The binder, an antibody Fv, covered a patchwork of strands and loops on a bacterial DUF4258 domain-containing protein. This surface included an acidic turn bearing a phenylalanine, a loop rich in arginine and lysine, and hydrophobic strand residues. All structures and binding effects here came from modelling, and none was an experimental finding.

Target: MESQREKVLETITEAELIQKGDFGEFVAFRFYEKSPLSSKYLAVVYKEIADSDGFVITAYYTSKPSDRRQIIWKP

Starting design: VH: EVQLQESGPSLVKPSQTLSLTCSVTGDSVTSRNWNWIRKFPGNKLEYMGYILVNGITFYNPSLKSRISITRDTSKNQYYLQLNSVTTEDTATYYCARLFYDDDDPYWGQGTTLTVSS VL: DVLMTQTPLSLPVSLGDQASISCRSSQSLVDIEGNNLLEWYLQKPGQSPKLLIYKASTLVSGVPDRFSGSGSGTDFTLKISRVEAEDLGVYYCFQTSGDPSTFGAGTKLELK

Structure prediction before any mutation:
């Protein structure tokens, strides 16, 4: 339960992929083998305030990142 | 098979609030992102906004605080509300599940709403 | 906003003609993986829009192979090799690279 906050932070700081949403939001993704469902990617939705500053809006698990959205960052 | 159907009034007076319902069958309003798009006279399309699987919404900045998208999970419906309408809001309104991952896109048939005195 | 300019706005054809529709964006639609974030939709008379092509050139399953998409960066083209009656309607390009995601103004494919 507390590990969910740690996973959200980890996903933001050590994302495996970041996509752009349709209206200015960003979505960071990270794979977690032991997710609670078959959906293994944690998607963390956030907005930027400044170049290195922002805030988390929400997070949810999904089976994979979007096929249609722009990739803005990858390791 | 996924089906979406828009419903609501066909006429609204200026300054009032436009309210539309999208009824979804064959899928859950909590399992996908659900969208509102409108087509103006002259065929211009505008992507208005969407609601995420967990109920968080994102809106086109052109609509600012006038737009609200909500849902009712027990009825498997989601809703569009647009405040303070003018004649420029006359359009055909579509609810849609847009292309996302392996999901097929689905659109409703559209409902035409006229803003007139 | 990313401006999407479609040309022509109206394209009269005879059945069997080749048709070509252009879409130009005000900024590059390429992401860091080389994907071109452009989609093509067709709205037939009396119907809702339907997705034909995504990532500029990938046909949606079930779309006839007489449709093709090409281009990269800021210049994109939809081609129909032999127009059939079922192809008539308004074609839209749609970009998902900039904020907000925006449509072109449409190209009406109609009989001469």
């Amino acid at each position: 339960m507390e590990s969910q906050r740690e996973k959200v932070l980890e996903t933001i700081t050590e994302a495996e992929l970041i996509q752009k949403g349709d209206f200015g939001e960003f979505v960071a993704f990270r794979f977690y083998e032991k997710s609670p469902l078959s959906s293994k990617y944690l998607a963390v939705v956030y907005k930027e305030i400044a170049d290195s500053d922002g805030f988390v809006i929400t997070a949810y698990y999904t089976s994979k990142p979007s096929d249609r959205r722009q990739i803005i960052w990858k390791p | 098979e996924v089906q979406l159907q828009e419903s609501g009034p066909s006429l609204v007076k200026p300054s009032q609030t436009l309210s539309l319902t999208c009824s979804v069958t064959g899928d859950s309003v909590t399992s996908r992102n659900w969208n509102w798009i409108r087509k103006f006279p002259g065929n211009k399309l505008e992507y208005m906004g969407y609601i995420l699987v967990n109920g968080i919404t994102f809106y086109n900045p052109s609509l600012k605080s006038r737009i609200s998208i909500t849902r009712d999970t027990s009825k498997n419906q989601y809703y569009l509300q647009l405040n303070s309408v003018t004649t420029e809001d006359t359009a055909t309104y579509y609810c849609a599940r847009l292309f996302y991952d392996d999901d097929d896109p689905y659109w409703g048939q559209g409902t035409t709403l006229t803003v007139s005195s | 906003d990313v401006l999407m300019t479609q040309t022509p706005l109206s394209l009269p054809v005879s059945l069997g003609d080749q048709a070509s529709i252009s879409c130009r964006s005000s900024q590059s639609l390429v992401d860091i993986e080389g994907n071109n974030l452009l989609e093509w939709y067709l709205q037939k008379p009396g119907q809702s829009p339907k997705l034909l092509i995504y990532k500029a050139s990938t046909l949606v399953s079930g779309v006839p192979d007489r449709f093709s998409g090409s281009g990269s960066g800021t210049d994109f083209t939809l081609k129909i090799s032999r127009v059939e009656a079922e192809d008539l309607g308004v074609y839209y390009c749609f970009q998902t690279s900039g904020d907000p995601s925006t449509f072109g103004a449409g190209t009406k494919l109609e009989l001469k």

Numbering ran sequentially along each chain. Residues labelled heavy-chain or light-chain belonged to the binder, and all others to the target. Each variant was compared with its parent, the best design up to then.

Heavy-chain F58R + light-chain D31I replaced a ring lying against Phe23, Glu25, Val45 and Ile57, and an aspartate that touched Gln70 and hydrogen-bonded to the Ile71 backbone. The variant came out far behind in the prediction, with no reliable placement. Arginine probably suited that largely hydrophobic patch poorly, and isoleucine could not supply the side-chain hydrogen bond.

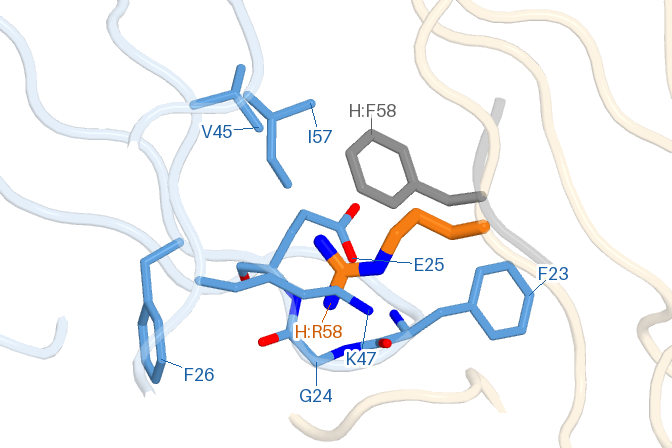
Heavy-chain F58R overlaid on the parent's pose near Phe23, Glu25, Val45 and Ile57, with the old side chain gray, the new orange and target residues blue. Dashes in these pictures mark polar contacts in a single prediction; a bond that most other predictions lack is treated as absent in the text.

Heavy-chain F58W + light-chain E39Q enlarged the same ring and neutralized a glutamate paired with Arg68. This was expected to hurt badly. The binding geometry was uncertain, but crowding or the missing charge could have been responsible.

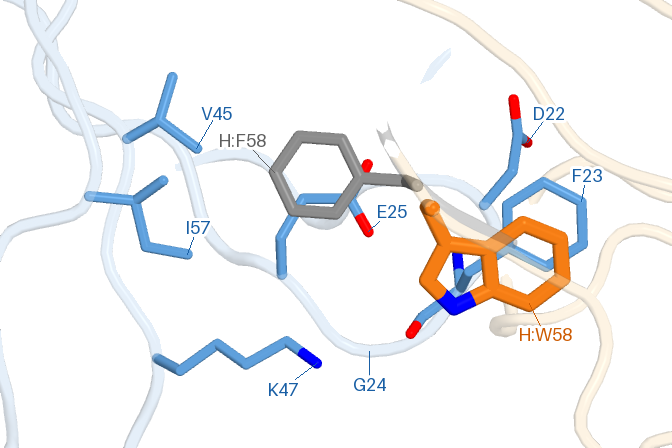
Heavy-chain F58W overlaid on the parent's pose beside Phe23, Val45 and Ile57.

Heavy-chain F58W + light-chain S97R combined that ring change with replacement of a serine hydrogen-bonded to Gln70 and, through its backbone, to Lys20. The prediction put it well behind, without a trustworthy pose. Besides the ring's bulk, a positive charge near Lys20 may have been unfavorable.

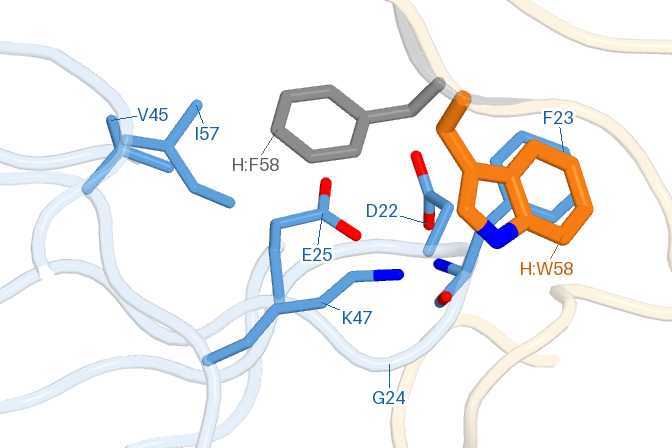
Heavy-chain F58W near Phe23 and Glu25, superimposed on the parent's pose.

Heavy-chain I56F + F58W altered the residues resting on Thr58 and the Phe23 patch, respectively. The pair was expected to hurt severely and yielded no dependable structure. Tryptophan had now accompanied different partners with similar results, casting suspicion on its size without isolating it.

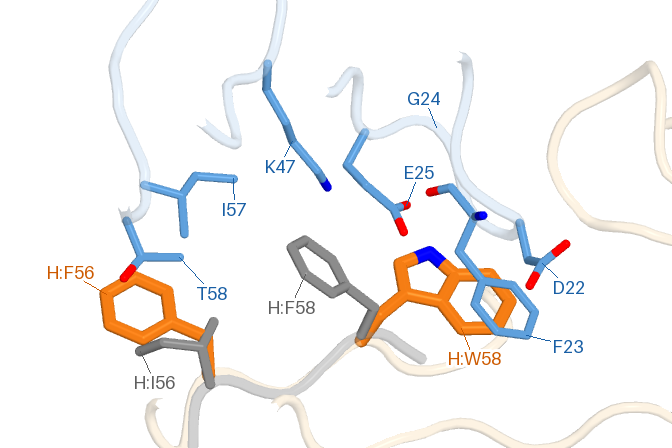
Heavy-chain I56F + F58W overlaid on the parent's pose near Phe23, Ile57 and Thr58.

Heavy-chain L52M + light-chain D31T changed a leucine touching Tyr60 and the aspartate bonded to Ile71. The variant fell behind in the prediction, and its placement was unclear. Threonine may have been too short to preserve the hydrogen bond.

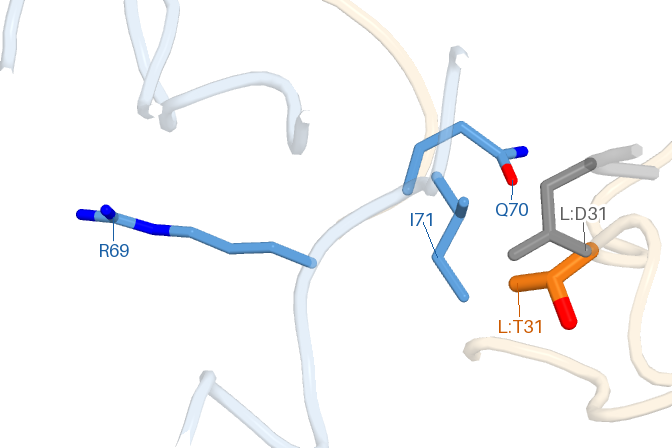
Light-chain D31T beside Gln70 and Ile71.

Heavy-chain N33D + light-chain P100V replaced an asparagine grazing Arg69 and a proline against Phe23. This came out ahead in the prediction and became the parent. Heavy-chain Asp33 formed a salt bridge with Arg69, while light-chain Val100 kept the Phe23 contact. The new charge pair plausibly contributed, even as light-chain Thr96 lost its hydrogen bond to the Arg68 backbone.

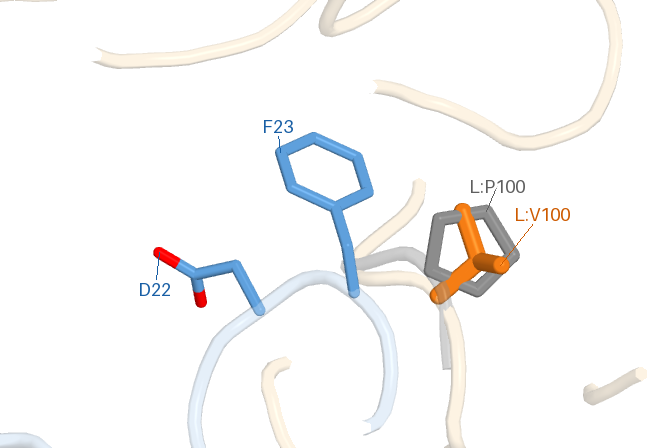
Light-chain P100V beside Asp22 and Phe23.

Heavy-chain I56L + F58R revisited the side chains covering Thr58 and the Phe23 patch. It was expected to hurt greatly, and no convincing pose emerged. Putting a charge against hydrophobic residues was again a likely cost.

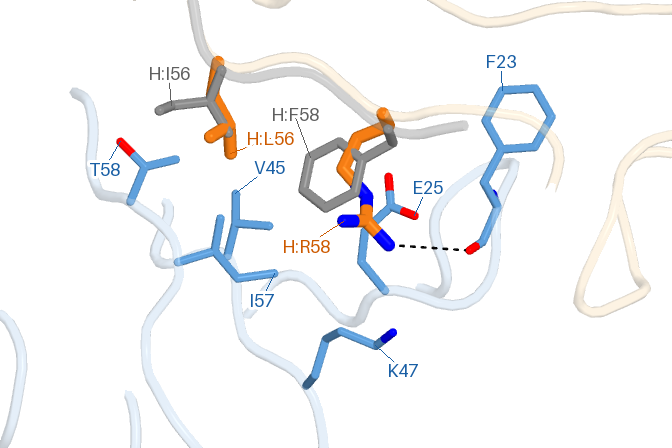
Heavy-chain I56L + F58R near Phe23, Ile57 and Thr58.

Heavy-chain I56V + F99Y shortened the isoleucine on Thr58 and added a hydroxyl to a ring against Arg68. Both changes were carried forward, as together they were expected to help. Valine still reached Thr58, and tyrosine stayed against Arg68 while hydrogen-bonding to Asp67. Light-chain Lys55 also gained a salt bridge with Asp67, so better pairing of that acid may have mattered.

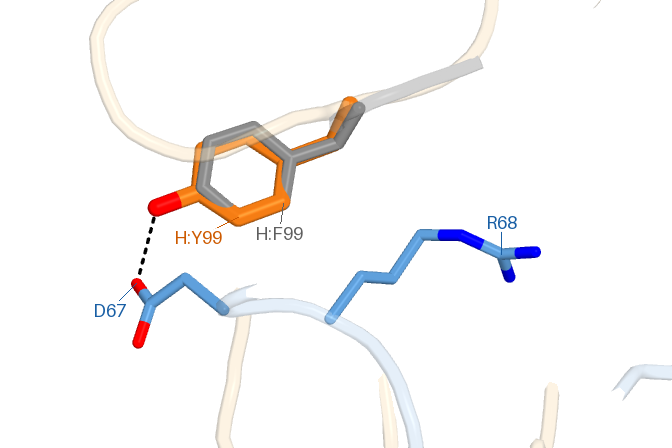
Heavy-chain F99Y with Asp67 and Arg68.

Heavy-chain L52F + light-chain S101R replaced the leucine on Tyr60 and a serine bonded to Asp22 through both backbone and side chain. In the prediction it trailed by a wide margin, with no settled pose. Although arginine complemented Asp22 in charge, either larger residue may have lacked room.

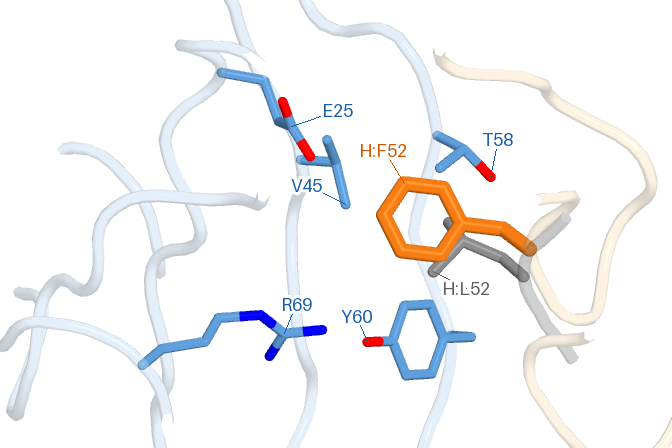
Heavy-chain L52F near Thr58, Tyr60 and Arg69.

Light-chain E33V + T96Y changed a glutamate lying on Ile71 and a threonine only brushing Asp22, Arg68 and Gln70. The prediction placed this variant ahead, making it the new parent. Valine offered Ile71 a nonpolar neighbor, tyrosine lay against Arg68, and light-chain Glu39 regained its salt bridge to that arginine. These gains apparently outweighed hydrogen bonds lost to Arg69 and the Lys64 backbone.

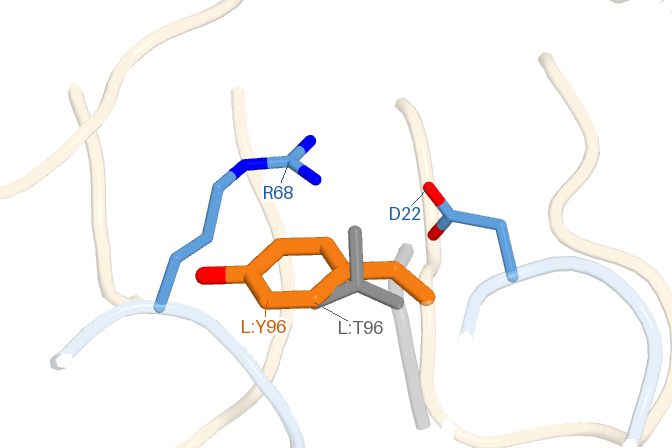
Light-chain T96Y with Asp22 and Arg68.

Heavy-chain Y50Q + L98T replaced a tyrosine that touched Phe23 and hydrogen-bonded to Glu25, and a leucine against Arg68. This was expected to hurt considerably. Glutamine kept the Phe23 contact but lost the hydrogen bond, and threonine scarcely reached Arg68. Both smaller side chains probably left the interface less well filled.

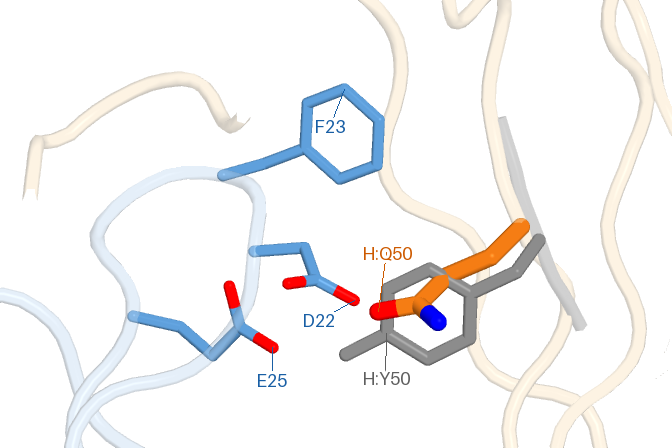
Heavy-chain Y50Q near Phe23 and Glu25.

Heavy-chain Y99T + light-chain E39R changed a tyrosine that by then only skimmed Arg68, and the glutamate paired with it. The variant landed far behind in the prediction and could not be placed reliably. Turning an attraction to Arg68 into a repulsion was the likeliest explanation.

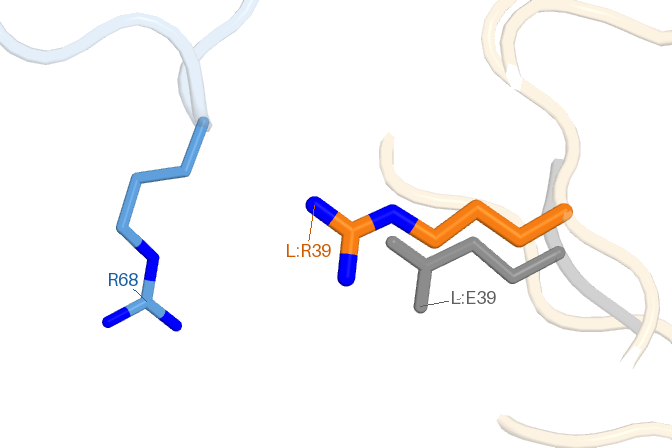
Light-chain E39R beside Arg68.

Heavy-chain V56Y + D101L replaced the valine on Thr58 and an aspartate that paired with Lys64 and lay close to Asp67. The combination was expected to hurt. Tyrosine added contact with Ile57, but leucine lost Lys64 and hardly met Asp67. The salt bridge may have been worth more than relief from the neighboring like charge.

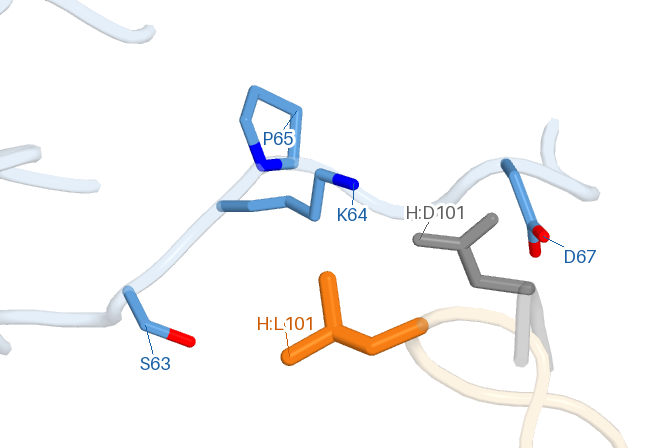
Heavy-chain D101L near Lys64 and Asp67, with the parent overlaid on the variant's pose.

Heavy-chain Y50R + Y59F altered the tyrosine serving Phe23 and Glu25 and another at the fringe of Phe23. It came out a long way behind in the prediction. Arginine still touched Phe23 and formed a salt bridge with Asp22, but the Glu25 hydrogen bond vanished, while phenylalanine remained peripheral. The charge pair seemed a poor substitute for the ring and its hydroxyl.

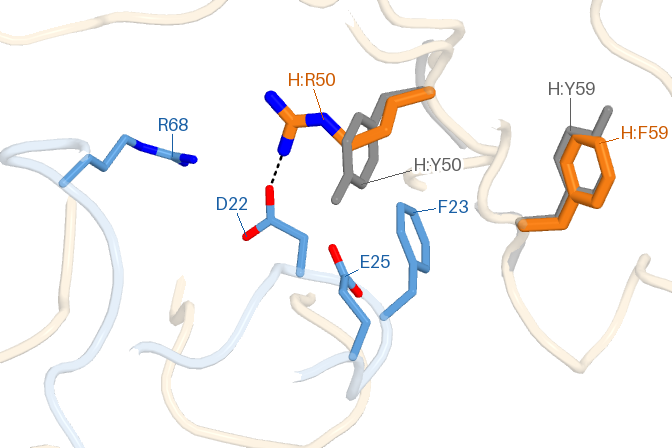
Heavy-chain Y50R + Y59F near Asp22, Phe23 and Glu25.

Light-chain D99N + S101D changed an aspartate paired with Lys20 and the serine bonded to Asp22. These changes were expected to hurt sharply. Backbone-to-backbone bonds with Gly24 and Asp22 survived, but the salt bridge disappeared and light-chain Asp101 faced the like charge of Asp22. Both electrostatic effects were probably unfavorable.

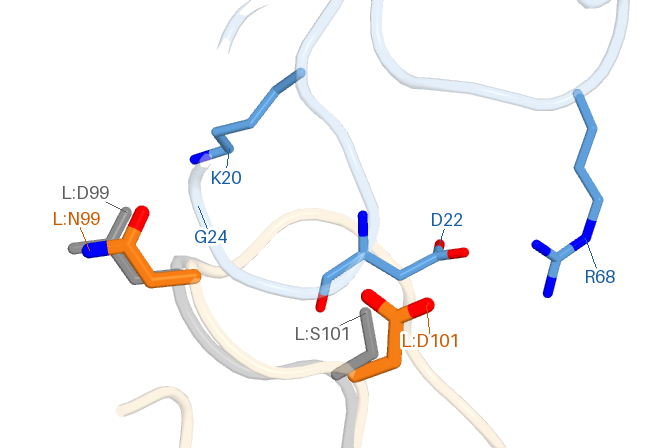
Light-chain D99N + S101D with Lys20, Asp22 and Gly24.

Heavy-chain D33N + D102Y removed the acids paired with Arg69 and Lys64, respectively. The prediction left this variant behind its parent. Asparagine merely grazed Arg69, and tyrosine touched Lys64 without balancing its charge, suggesting that this loop preferred acidic partners.

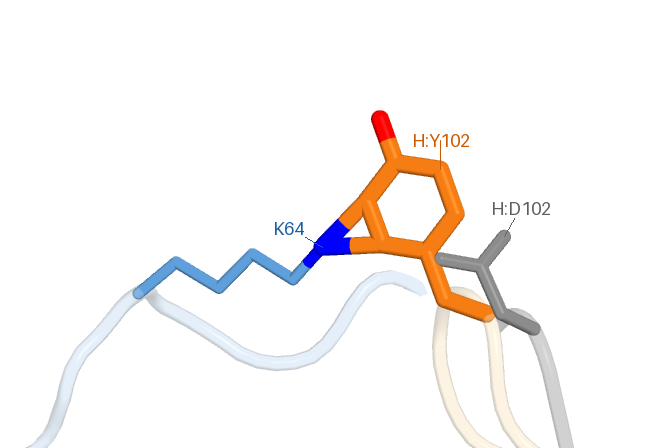
Heavy-chain D102Y beside Lys64.

Light-chain L37N + S97A replaced a leucine against Gln70 and the serine whose backbone bonded to Lys20. The variant came out about level in the prediction, and the parent was retained. Asparagine maintained the Gln70 contact, whereas alanine only brushed Lys20 and Gln70. Gains elsewhere, including a restored salt bridge from light-chain Lys55 to Asp67, may have compensated.

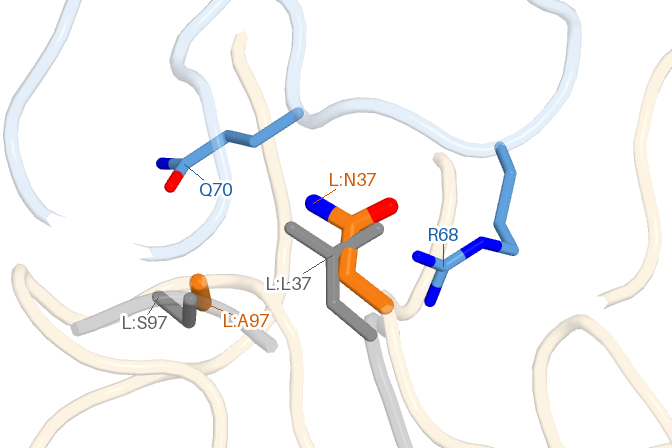
Light-chain L37N + S97A near Arg68 and Gln70.

Heavy-chain Y50R + L98F changed the tyrosine at Phe23 and Glu25 and the leucine on Arg68. This was expected to hurt heavily. Phenylalanine kept the Arg68 contact, and arginine again bridged to Asp22 at the expense of the Glu25 bond. Loss of the tyrosine was the probable common cause, though it was never tested alone.

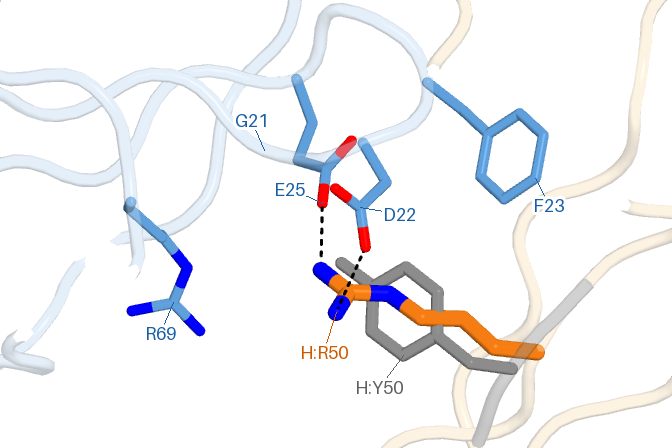
Heavy-chain Y50R near Asp22, Phe23 and Glu25.

The best design carried heavy-chain N33D + I56V + F99Y and light-chain E33V + T96Y + P100V. It came out far ahead of the start in the prediction, with moderate confidence in its modelled interface.

Final design: VH: EVQLQESGPSLVKPSQTLSLTCSVTGDSVTSRDWNWIRKFPGNKLEYMGYILVNGVTFYNPSLKSRISITRDTSKNQYYLQLNSVTTEDTATYYCARLYYDDDDPYWGQGTTLTVSS VL: DVLMTQTPLSLPVSLGDQASISCRSSQSLVDIVGNNLLEWYLQKPGQSPKLLIYKASTLVSGVPDRFSGSGSGTDFTLKISRVEAEDLGVYYCFQYSGDVSTFGAGTKLELK

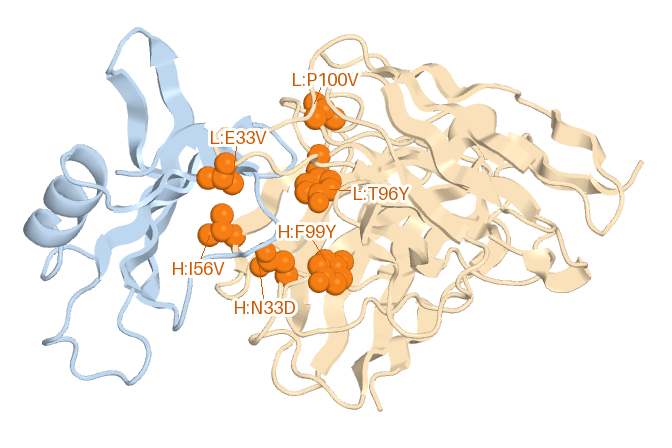
The final complex, with the target pale blue, the binder pale orange and side chains differing from the start as orange spheres.

Because changes always came in pairs, the preferences at single positions remained inferences. Around Phe23, the predictions favored keeping heavy-chain Phe58 against Val45 and Ile57, and heavy-chain Tyr50 hydrogen-bonded to Glu25. They favored acids opposite the target's basic residues: heavy-chain Asp33 for Arg69, heavy-chain Asp101 and Asp102 for Lys64, light-chain Glu39 for Arg68 and light-chain Asp99 for Lys20. Arg68 also appeared to welcome the side chains of heavy-chain Leu98 and light-chain Tyr96 alongside it.

Small, polar light-chain Ser101 suited Asp22, and light-chain Asp31 suited the Ile71 backbone. Compact valines sufficed at heavy-chain 56 and light-chain 33 and 100, against Thr58, Ile71 and Phe23, respectively. The predictions argued against arginine or tryptophan at heavy-chain 58, replacing heavy-chain Tyr50 even for a new salt bridge, removing paired acids, and placing like charges beside Asp22 or Arg68.